# Antibody Fv replacements at the surface of a bacterial toxin

The target is a bacterial toxin, or possibly one domain of it. The site consists mostly of loops, with small contributions from a helix and strands.

Target sequence: MPKYILSTEAQNSLKGIQKFSKENFGKNRTKLYLEELRKQLKALAENPSLGVVREDLKVGFYSHFTGSHTIYYRIPPEYIDIIDVLHQSMDPSRHISN

The binder is an antibody Fv, numbered sequentially along each chain.

Starting sequences: VH: QVQLQQSGADLVRPGASVKLSCTASGFTFTHFFFHWVKQRPEQGLEWIGRIRPKTGGTKYAPKFQDKATLTADTSSNTAYLQLSSLTSEDTAVYYCGRGDHFDSWGQGTTLTVSS VL: DIVMTQSQKLMSTSVGDRVSITCKASQIVNIDVAWYQQKPGQSPKPLIYLASARFTGVPDRFTGSGSGTDFTLTINNVQSDDLADYFCLQTDKLPLTFGAGTKLELK

Structure prediction before any mutation:
């Protein structure tokens, strides 16, 4: 099975998403949203071509829009490497280092 | 088993065009970029370009911009390299490679351009 | 274009030795370097990606190191089957560029 690996940055971003969502939308909506985001990560691991090429950030980088957030990743030989998960309003060039 | 099967050796005359093929099996063709590489003893390995079969999108090394055309056929899981206006400088072995890290290579196609 | 320089064109070694093959980039390429092995009449075989990660099935006596501009492929306990050409590739910037290769042969 194809799989994904979360970077330290992506793990921290997901924790921030969880905290913000719980504070603003409550526990149940947060659980549903995180479950949907996890489904998107798994779908992306099964089909890495879902994303668009992001050479503007770095050769070999891709992004996949999920509505409220964009998943940034690269594609090593046997998995996808999740670089970060950023809210759609955030500038990836400020948050994703080379 | 992941495999890239390339077309057989070809002997062509200067000025002609040739179309080389790379047929994928053992994985989902549209999940990967495909690259083409030229190998000559004195010049080593040279990257020609890449194609994304899902979109048809291509990128070329500047040296090959006017020489090479990359296409892909998702119904036959085949990537193609077309070389035009052939000269003796195009005599080489040509490889296809899969993905951002060339984790699989085709067996190579020898092209000889001779009058 | 980024030039990948392998300063040693030919290296002589003995079975059981440790050898180090170097590759230097003309510009910073971070960790985006791969290594390949090629024997006469064969296509390149993948060894290392992203400077230090081994492709599946590559023996752990092959190790990669480096970042920025200076990269090394180290072969511990050289076997006769390891006698081949070794190439680096940078994948940081287009066009992708290869080193000219280092041939490893027996003394």
């Amino acid at each position: 099975m194809p799989k994904y690996i979360l970077s330290t940055e992506a793990q921290n971003s997901l924790k921030g998403i969880q905290k913000f969502s719980k504070e603003n939308f409550g526990k149940n909506r947060t659980k549903l949203y995180l479950e949907e985001l996890r489904k998107q990560l798994k779908a992306l691991a099964e089909n890495p071509s879902l994303g668009v090429v992001r050479e503007d950030l770095k050769v070999g980088f891709y992004s996949h829009f999920t509505g409220s957030h964009t998943i940034y990743y690269r594609i090593p030989p046997e998995y996808i490497d999740i670089i970060d998960v950023l809210h759609q309003s955030m500038d990836p060039s400020r948050h994703i280092s080379n | 088993q992941v495999q890239l099967q390339q077309s057989g050796a070809d002997l062509v005359r200067p000025g002609a065009s040739v179309k080389l093929s790379c047929t994928a099996s053992g994985f989902t063709f549209t999940h990967f970029f495909f690259h083409w590489v030229k190998q000559r003893p004195e010049q080593g390995l040279e990257w020609i370009g890449r194609i994304r079969p899902k979109t048809g999108g291509t990128k070329y090394a500047p040296k090959f911009q006017d020489k090479a055309t990359l296409t892909a056929d998702t119904s036959s899981n085949t990537a193609y390299l077309q070389l035009s206006s052939l000269t003796s400088e195009d005599t080489a072995v040509y490889y296809c490679g899969r993905g951002d890290h060339f984790d699989s290579w085709g067996q190579g196609t020898t092209l000889t351009v001779s009058s | 274009d980024i030039v990948m320089t392998q300063s040693q064109k030919l290296m002589s070694t003995s079975v059981g030795d440790r050898v180090s093959i170097t590759c230097k980039a003309s510009q910073i390429v971070n960790i985006d370097v791969a290594w390949y092995q090629q024997k006469p009449g064969q296509s390149p075989k993948p060894l290392i990606y992203l400077a230090s990660a081994r492709f599946t099935g590559v023996p752990d006596r092959f190790t990669g190191s480096g970042s920025g501009t200076d990269f090394t492929l180290t072969i511990n306990n050289v076997q006769s089957d390891d006698l081949a050409d070794y190439f680096c590739l940078q994948t940081d910037k287009l066009p992708l560029t290869f080193g000219a290769g280092t041939k490893l042969e027996l003394k």

Initially, the heavy chain meets the target's N47–E55 loop and Y62, the light chain meets target K58, V59, R74 and E78, and both lie against target P77. Each mutant is built from and compared with the reference, the best design so far. All structures and binding effects are computed rather than measured, and may be mistaken.

## Light-chain Y49→F/T91→L

Given light-chain Y49→F/T91→L, predicted binding rises. Framework Y49 rests on target P77, whereas F49, lacking the hydroxyl, also reaches target P76 and Y79. Light-chain position 91 only grazes target V59 either way, and heavy-chain H101 gains a hydrogen bond to the target's I75 backbone. Broader nonpolar packing may explain the gain, although neither replacement is isolated. This mutant becomes the reference.

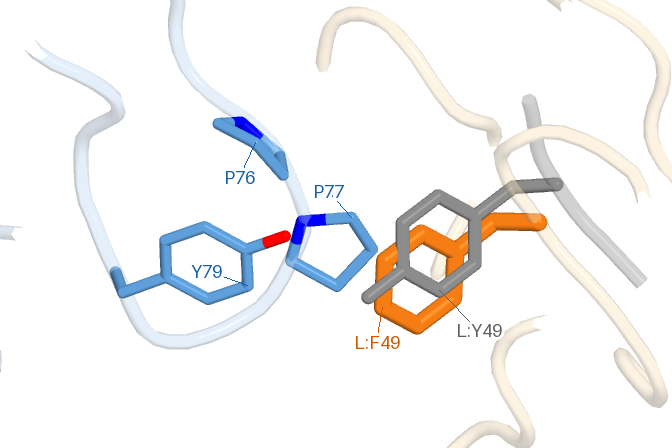
Light-chain Y49→F beside target P76, P77 and Y79, with the old side chain gray, the new one orange and target residues blue. Throughout, dashed lines are the polar contacts of just the one model drawn; the text follows the consensus of the predictions, so the two can differ.

## Heavy-chain T30→I / light-chain D92→N

Carrying heavy-chain T30→I and light-chain D92→N, the binder is expected to attach about as firmly as before. Heavy-chain position 30 remains marginal to target S49. In CDR-L3, neutral N92 gives up the salt bridge to target K58, while light-chain L50 gains packing against target R74. The bridge seems dispensable or compensated. The reference stands.

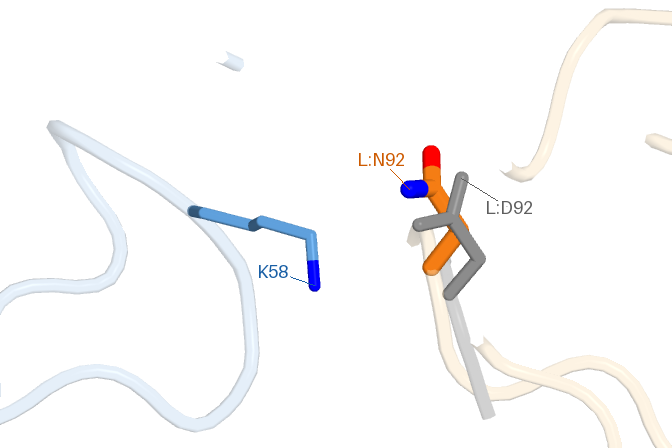
Light-chain D92→N beside target K58.

## Heavy-chain D100→N / light-chain T56→S

Once heavy-chain D100→N and light-chain T56→S are introduced, the Fv becomes a far weaker binder in the prediction. In the reference, D100 of CDR-H3 hydrogen-bonds to and lies against target Y62, and T56 of CDR-L2 hydrogen-bonds to target E78. The mutant cannot be placed reliably, so the lost charge and lost methyl group cannot be assessed separately. Both replacements are discarded.

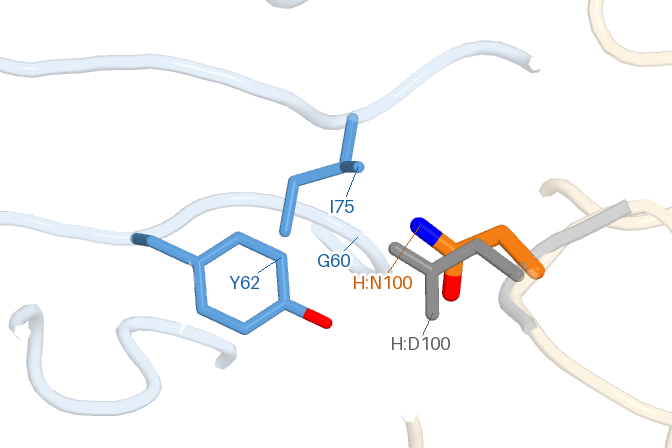
Heavy-chain D100→N, overlaid on the reference pose, with target G60, Y62 and I75.

## Light-chain F49→L

With light-chain F49→L, modelled binding drops sharply, and the mutant is rejected. F49 spans target P76, P77 and Y79, but leucine yields no dependable complex. Aromatic faces stack well on proline rings, so flat shape probably matters here beyond hydrophobicity.

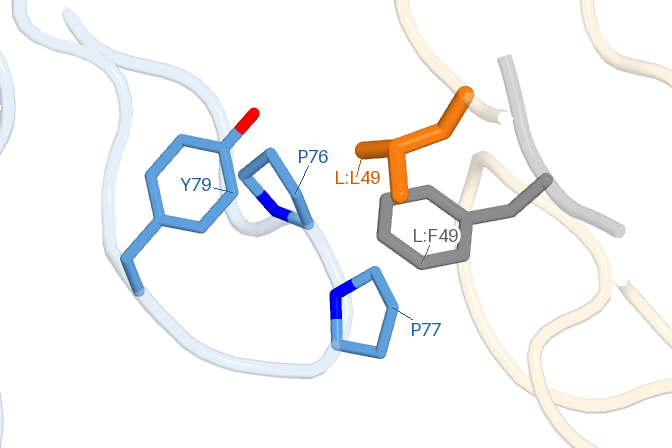
Light-chain F49→L beside target P76, P77 and Y79.

## Light-chain D92→S

Carrying light-chain D92→S, the binder is predicted to hold on with roughly equal firmness. Serine loses the salt bridge to target K58 and merely brushes target V59. This suggests that the bridge adds little, perhaps because light-chain D32 also pairs with K58. The reference is unchanged.

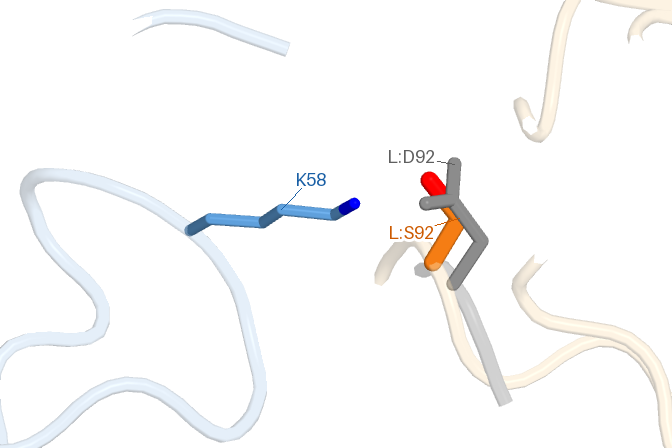
Light-chain D92→S beside target K58.

## Heavy-chain D100→I

Heavy-chain D100→I makes the Fv a much weaker binder by computation, and is not kept. Isoleucine cannot reproduce aspartate's hydrogen bond to target Y62, and the mutant's placement is uncertain. Nonpolar bulk apparently cannot stand in for this short carboxylate.

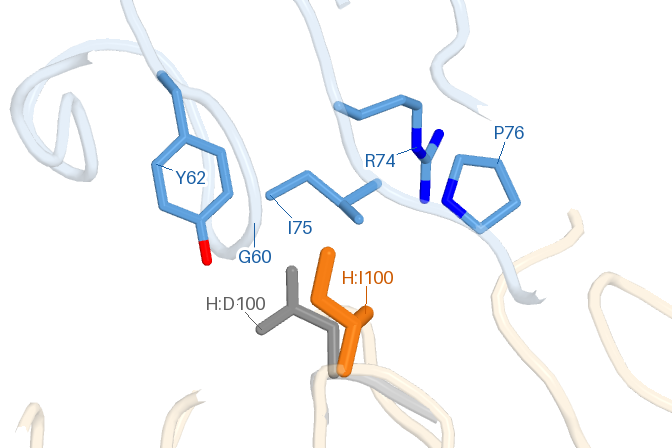
Heavy-chain D100→I, overlaid on the reference pose, with target G60, Y62, R74, I75 and P76.

## Heavy-chain K54→F

Given heavy-chain K54→F, predicted binding drops. K54 of CDR-H2 lies against target S49 and hydrogen-bonds to its backbone, whereas phenylalanine retains only the packing. Losing the donor may contribute, though the side chain's shape changes too. Lysine stays.

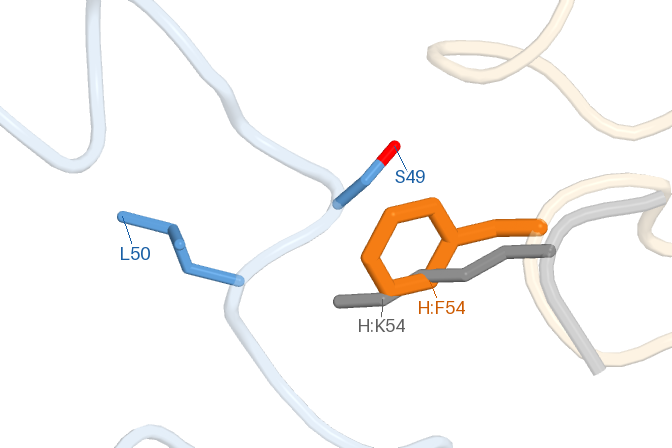
Heavy-chain K54→F beside target S49 and L50.

## Light-chain D32→L/L94→I

Carrying light-chain D32→L/L94→I, the binder is expected to attach far less firmly. In the reference, D32 of CDR-L1 forms salt bridges with target K58 and R74, and L94 of CDR-L3 covers target V59. No trustworthy complex emerges for the mutant. Leaving these basic residues facing leucine is a plausible cause, but the altered branching at light-chain 94 may share responsibility. Neither replacement is retained.

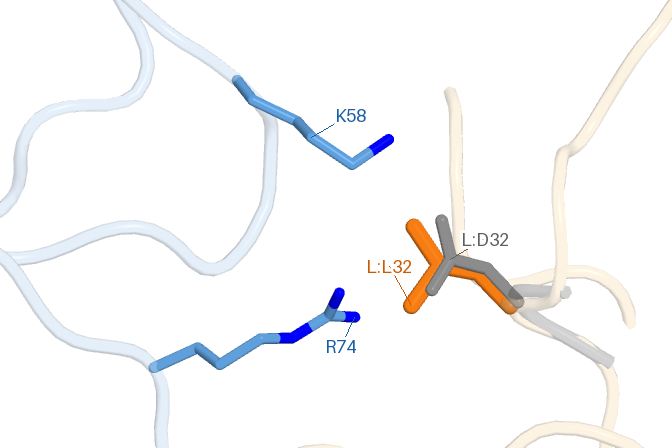
Light-chain D32→L, overlaid on the reference pose, with target K58 and R74.

## Heavy-chain K54→R / light-chain L50→D

Once heavy-chain K54→R and light-chain L50→D are introduced, the modelled binder is neither appreciably tighter nor weaker. R54 preserves lysine's contacts with target S49. In CDR-L2, D50 trades packing on target P76 for a salt bridge to target R74, but light-chain D32 loses its own bridge to R74 and light-chain F49 leaves target Y79. Gains and losses may cancel. The reference stands.

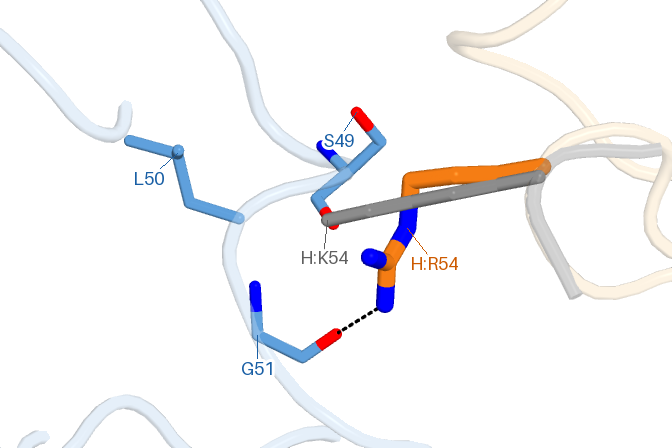
Heavy-chain K54→R beside target S49, L50 and G51.

## Heavy-chain K54→L / light-chain K93→W

With heavy-chain K54→L and light-chain K93→W, computed binding falls. L54 loses the backbone hydrogen bond and scarcely reaches target S49, although heavy-chain H31 now leans on that residue. Light-chain position 93 only skims target V59, before and after. The result resembles heavy-chain K54→F, but tryptophan's share is unknown. The pair is dropped.

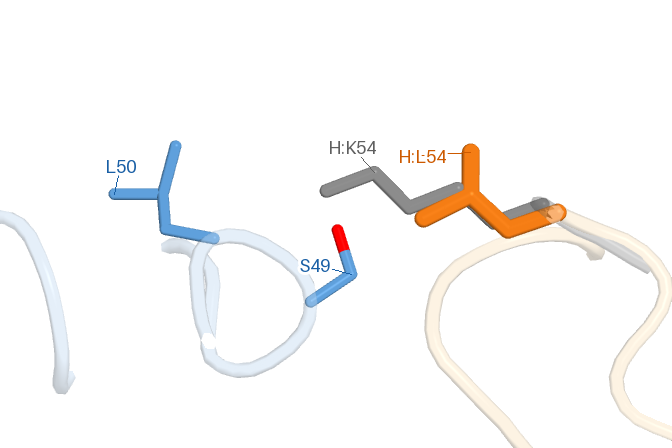
Heavy-chain K54→L beside target S49 and L50.

## Heavy-chain R52→I / light-chain F55→R

Carrying heavy-chain R52→I and light-chain F55→R, the binder is predicted to attach less firmly. R52 of CDR-H2 hydrogen-bonds to the target backbone at S49 and G51 and lies across target V53; isoleucine keeps only a faint touch on V53. Light-chain R55 stays against target P77 and adds a salt bridge to target E78, which also gains a hydrogen bond from the light-chain T56 backbone. The heavy-chain losses may outweigh these additions, though the replacements are not separated. Neither is kept.

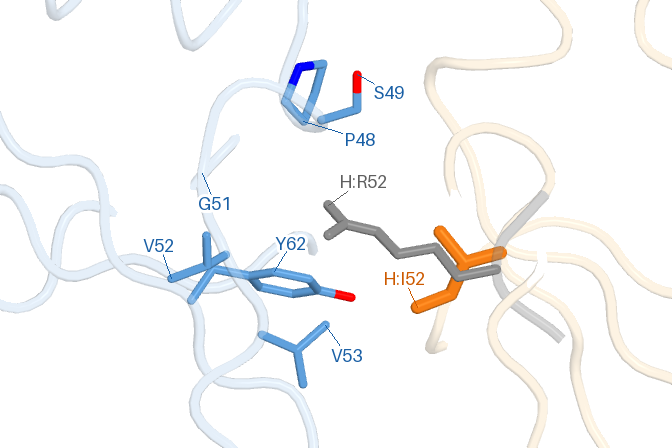
Heavy-chain R52→I beside target P48, S49, G51, V52, V53 and Y62.

## Heavy-chain D100→E

Once heavy-chain D100→E is introduced, the Fv is expected to be a far weaker binder. Glutamate keeps the charge but adds a methylene, and no reliable binding arrangement is found. The contact with target Y62 probably depends on aspartate's exact reach, so D100 remains.

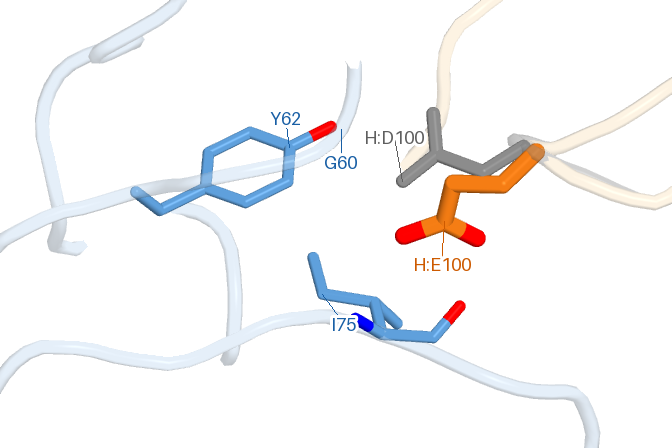
Heavy-chain D100→E, overlaid on the reference pose, with target G60, Y62 and I75.

## Heavy-chain H31→F/F32→Y

Given heavy-chain H31→F/F32→Y, predicted binding rises. In CDR-H1, F31 still rests on target N47 but gives up histidine's hydrogen bond to it. Position 32 has no persistent target contact before or after. These contacts do not explain the gain, and neither replacement can be credited alone. This mutant becomes the reference.

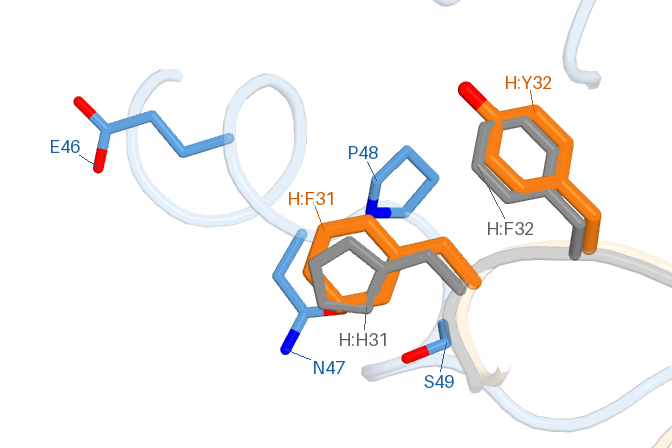
Heavy-chain H31→F/F32→Y beside target E46, N47, P48 and S49.

## Heavy-chain R52→H / light-chain F49→L

Carrying heavy-chain R52→H and light-chain F49→L, the binder attaches far less firmly in the model. In the reference, R52 engages the target's G51 backbone and V53, and F49 covers target P76, P77 and Y79. The mutant's position is unresolved. Because light-chain F49→L alone is similarly damaging, little can be inferred about histidine. Both are discarded.

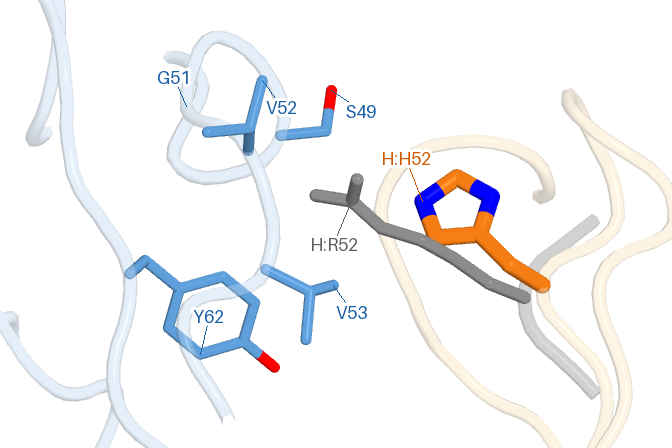
Heavy-chain R52→H, overlaid on the reference pose, with target S49, G51, V52, V53 and Y62.

## Heavy-chain D103→E

With heavy-chain D103→E introduced, the Fv becomes a tighter binder in the prediction. Either acid at this CDR-H3 position sits against target P77, while heavy-chain Y32 newly packs against target P48. The longer side chain may let the heavy-chain loops settle more closely. This mutant becomes the reference.

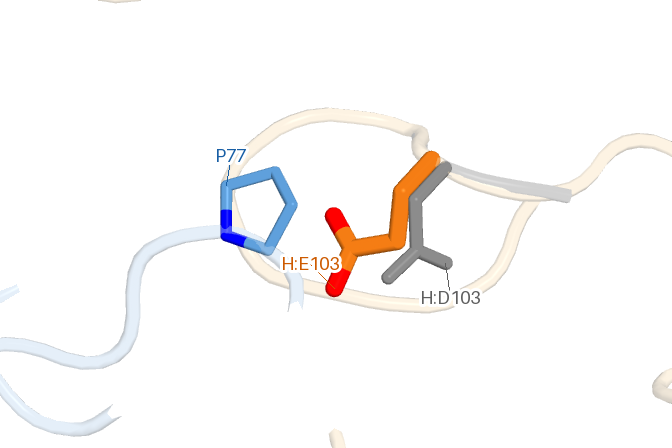
Heavy-chain D103→E beside target P77.

## Heavy-chain K54→R

Given heavy-chain K54→R alone, predicted binding drops. Arginine retains both the packing and the backbone hydrogen bond at target S49, so contacts do not explain the decline. The earlier level result involves a different reference and light-chain L50→D, either of which could account for the difference. Lysine is retained.

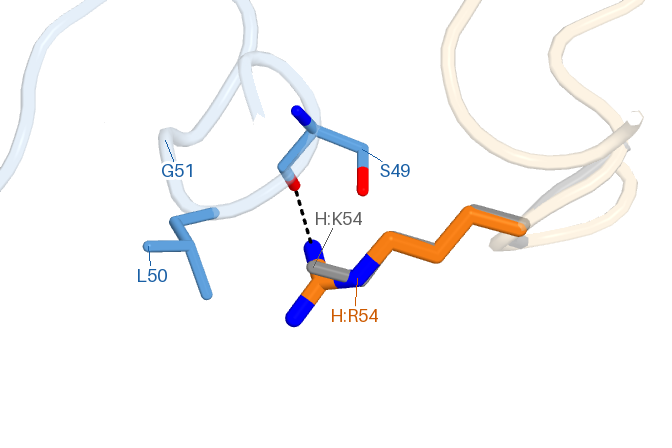
Heavy-chain K54→R beside target S49, L50 and G51.

## Final design and preferences of the site

The best design combines heavy-chain H31→F/F32→Y/D103→E with light-chain Y49→F/T91→L. It is predicted to bind far better than the starting Fv, with moderate confidence in the modelled interface.

Final sequences: VH: QVQLQQSGADLVRPGASVKLSCTASGFTFTFYFFHWVKQRPEQGLEWIGRIRPKTGGTKYAPKFQDKATLTADTSSNTAYLQLSSLTSEDTAVYYCGRGDHFESWGQGTTLTVSS VL: DIVMTQSQKLMSTSVGDRVSITCKASQIVNIDVAWYQQKPGQSPKPLIFLASARFTGVPDRFTGSGSGTDFTLTINNVQSDDLADYFCLQLDKLPLTFGAGTKLELK

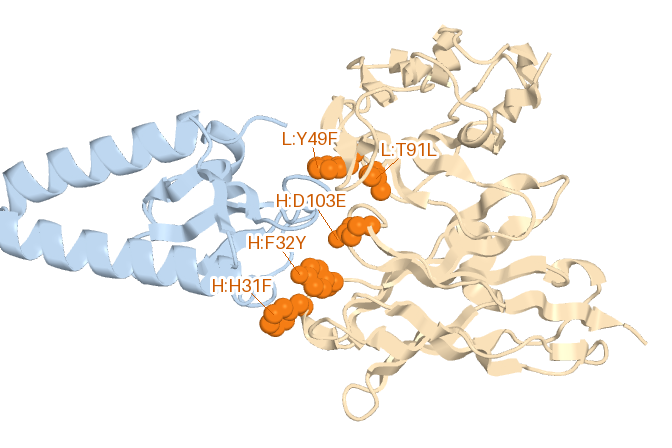
The final complex, with the target pale blue, the binder pale orange and side chains differing from the start as orange spheres.

The predictions favor aspartate specifically at heavy-chain 100, facing target Y62, and an aromatic ring at light-chain 49, over target P77. Heavy-chain E103 is preferred beside the same proline. Along the target's N47–G51 loop, they favor the heavy-chain F31/Y32 pair and lysine at heavy-chain 54. Evidence from paired replacements also supports keeping heavy-chain R52 as a donor to that loop's backbone, and acidic light-chain D32 opposite target K58 and R74. Heavy-chain F33, on target V53 and Y62, and heavy-chain R50 and K59, paired with target E55, complete much of the interface but are untested.

Light-chain 92 tolerates small neutral polar residues, and an added salt bridge does not guarantee better predicted binding. The predictions argue against nonpolar residues at heavy-chain 54, and against assuming that conservative replacements are safe, particularly heavy-chain D100→E, heavy-chain K54→R and light-chain F49→L.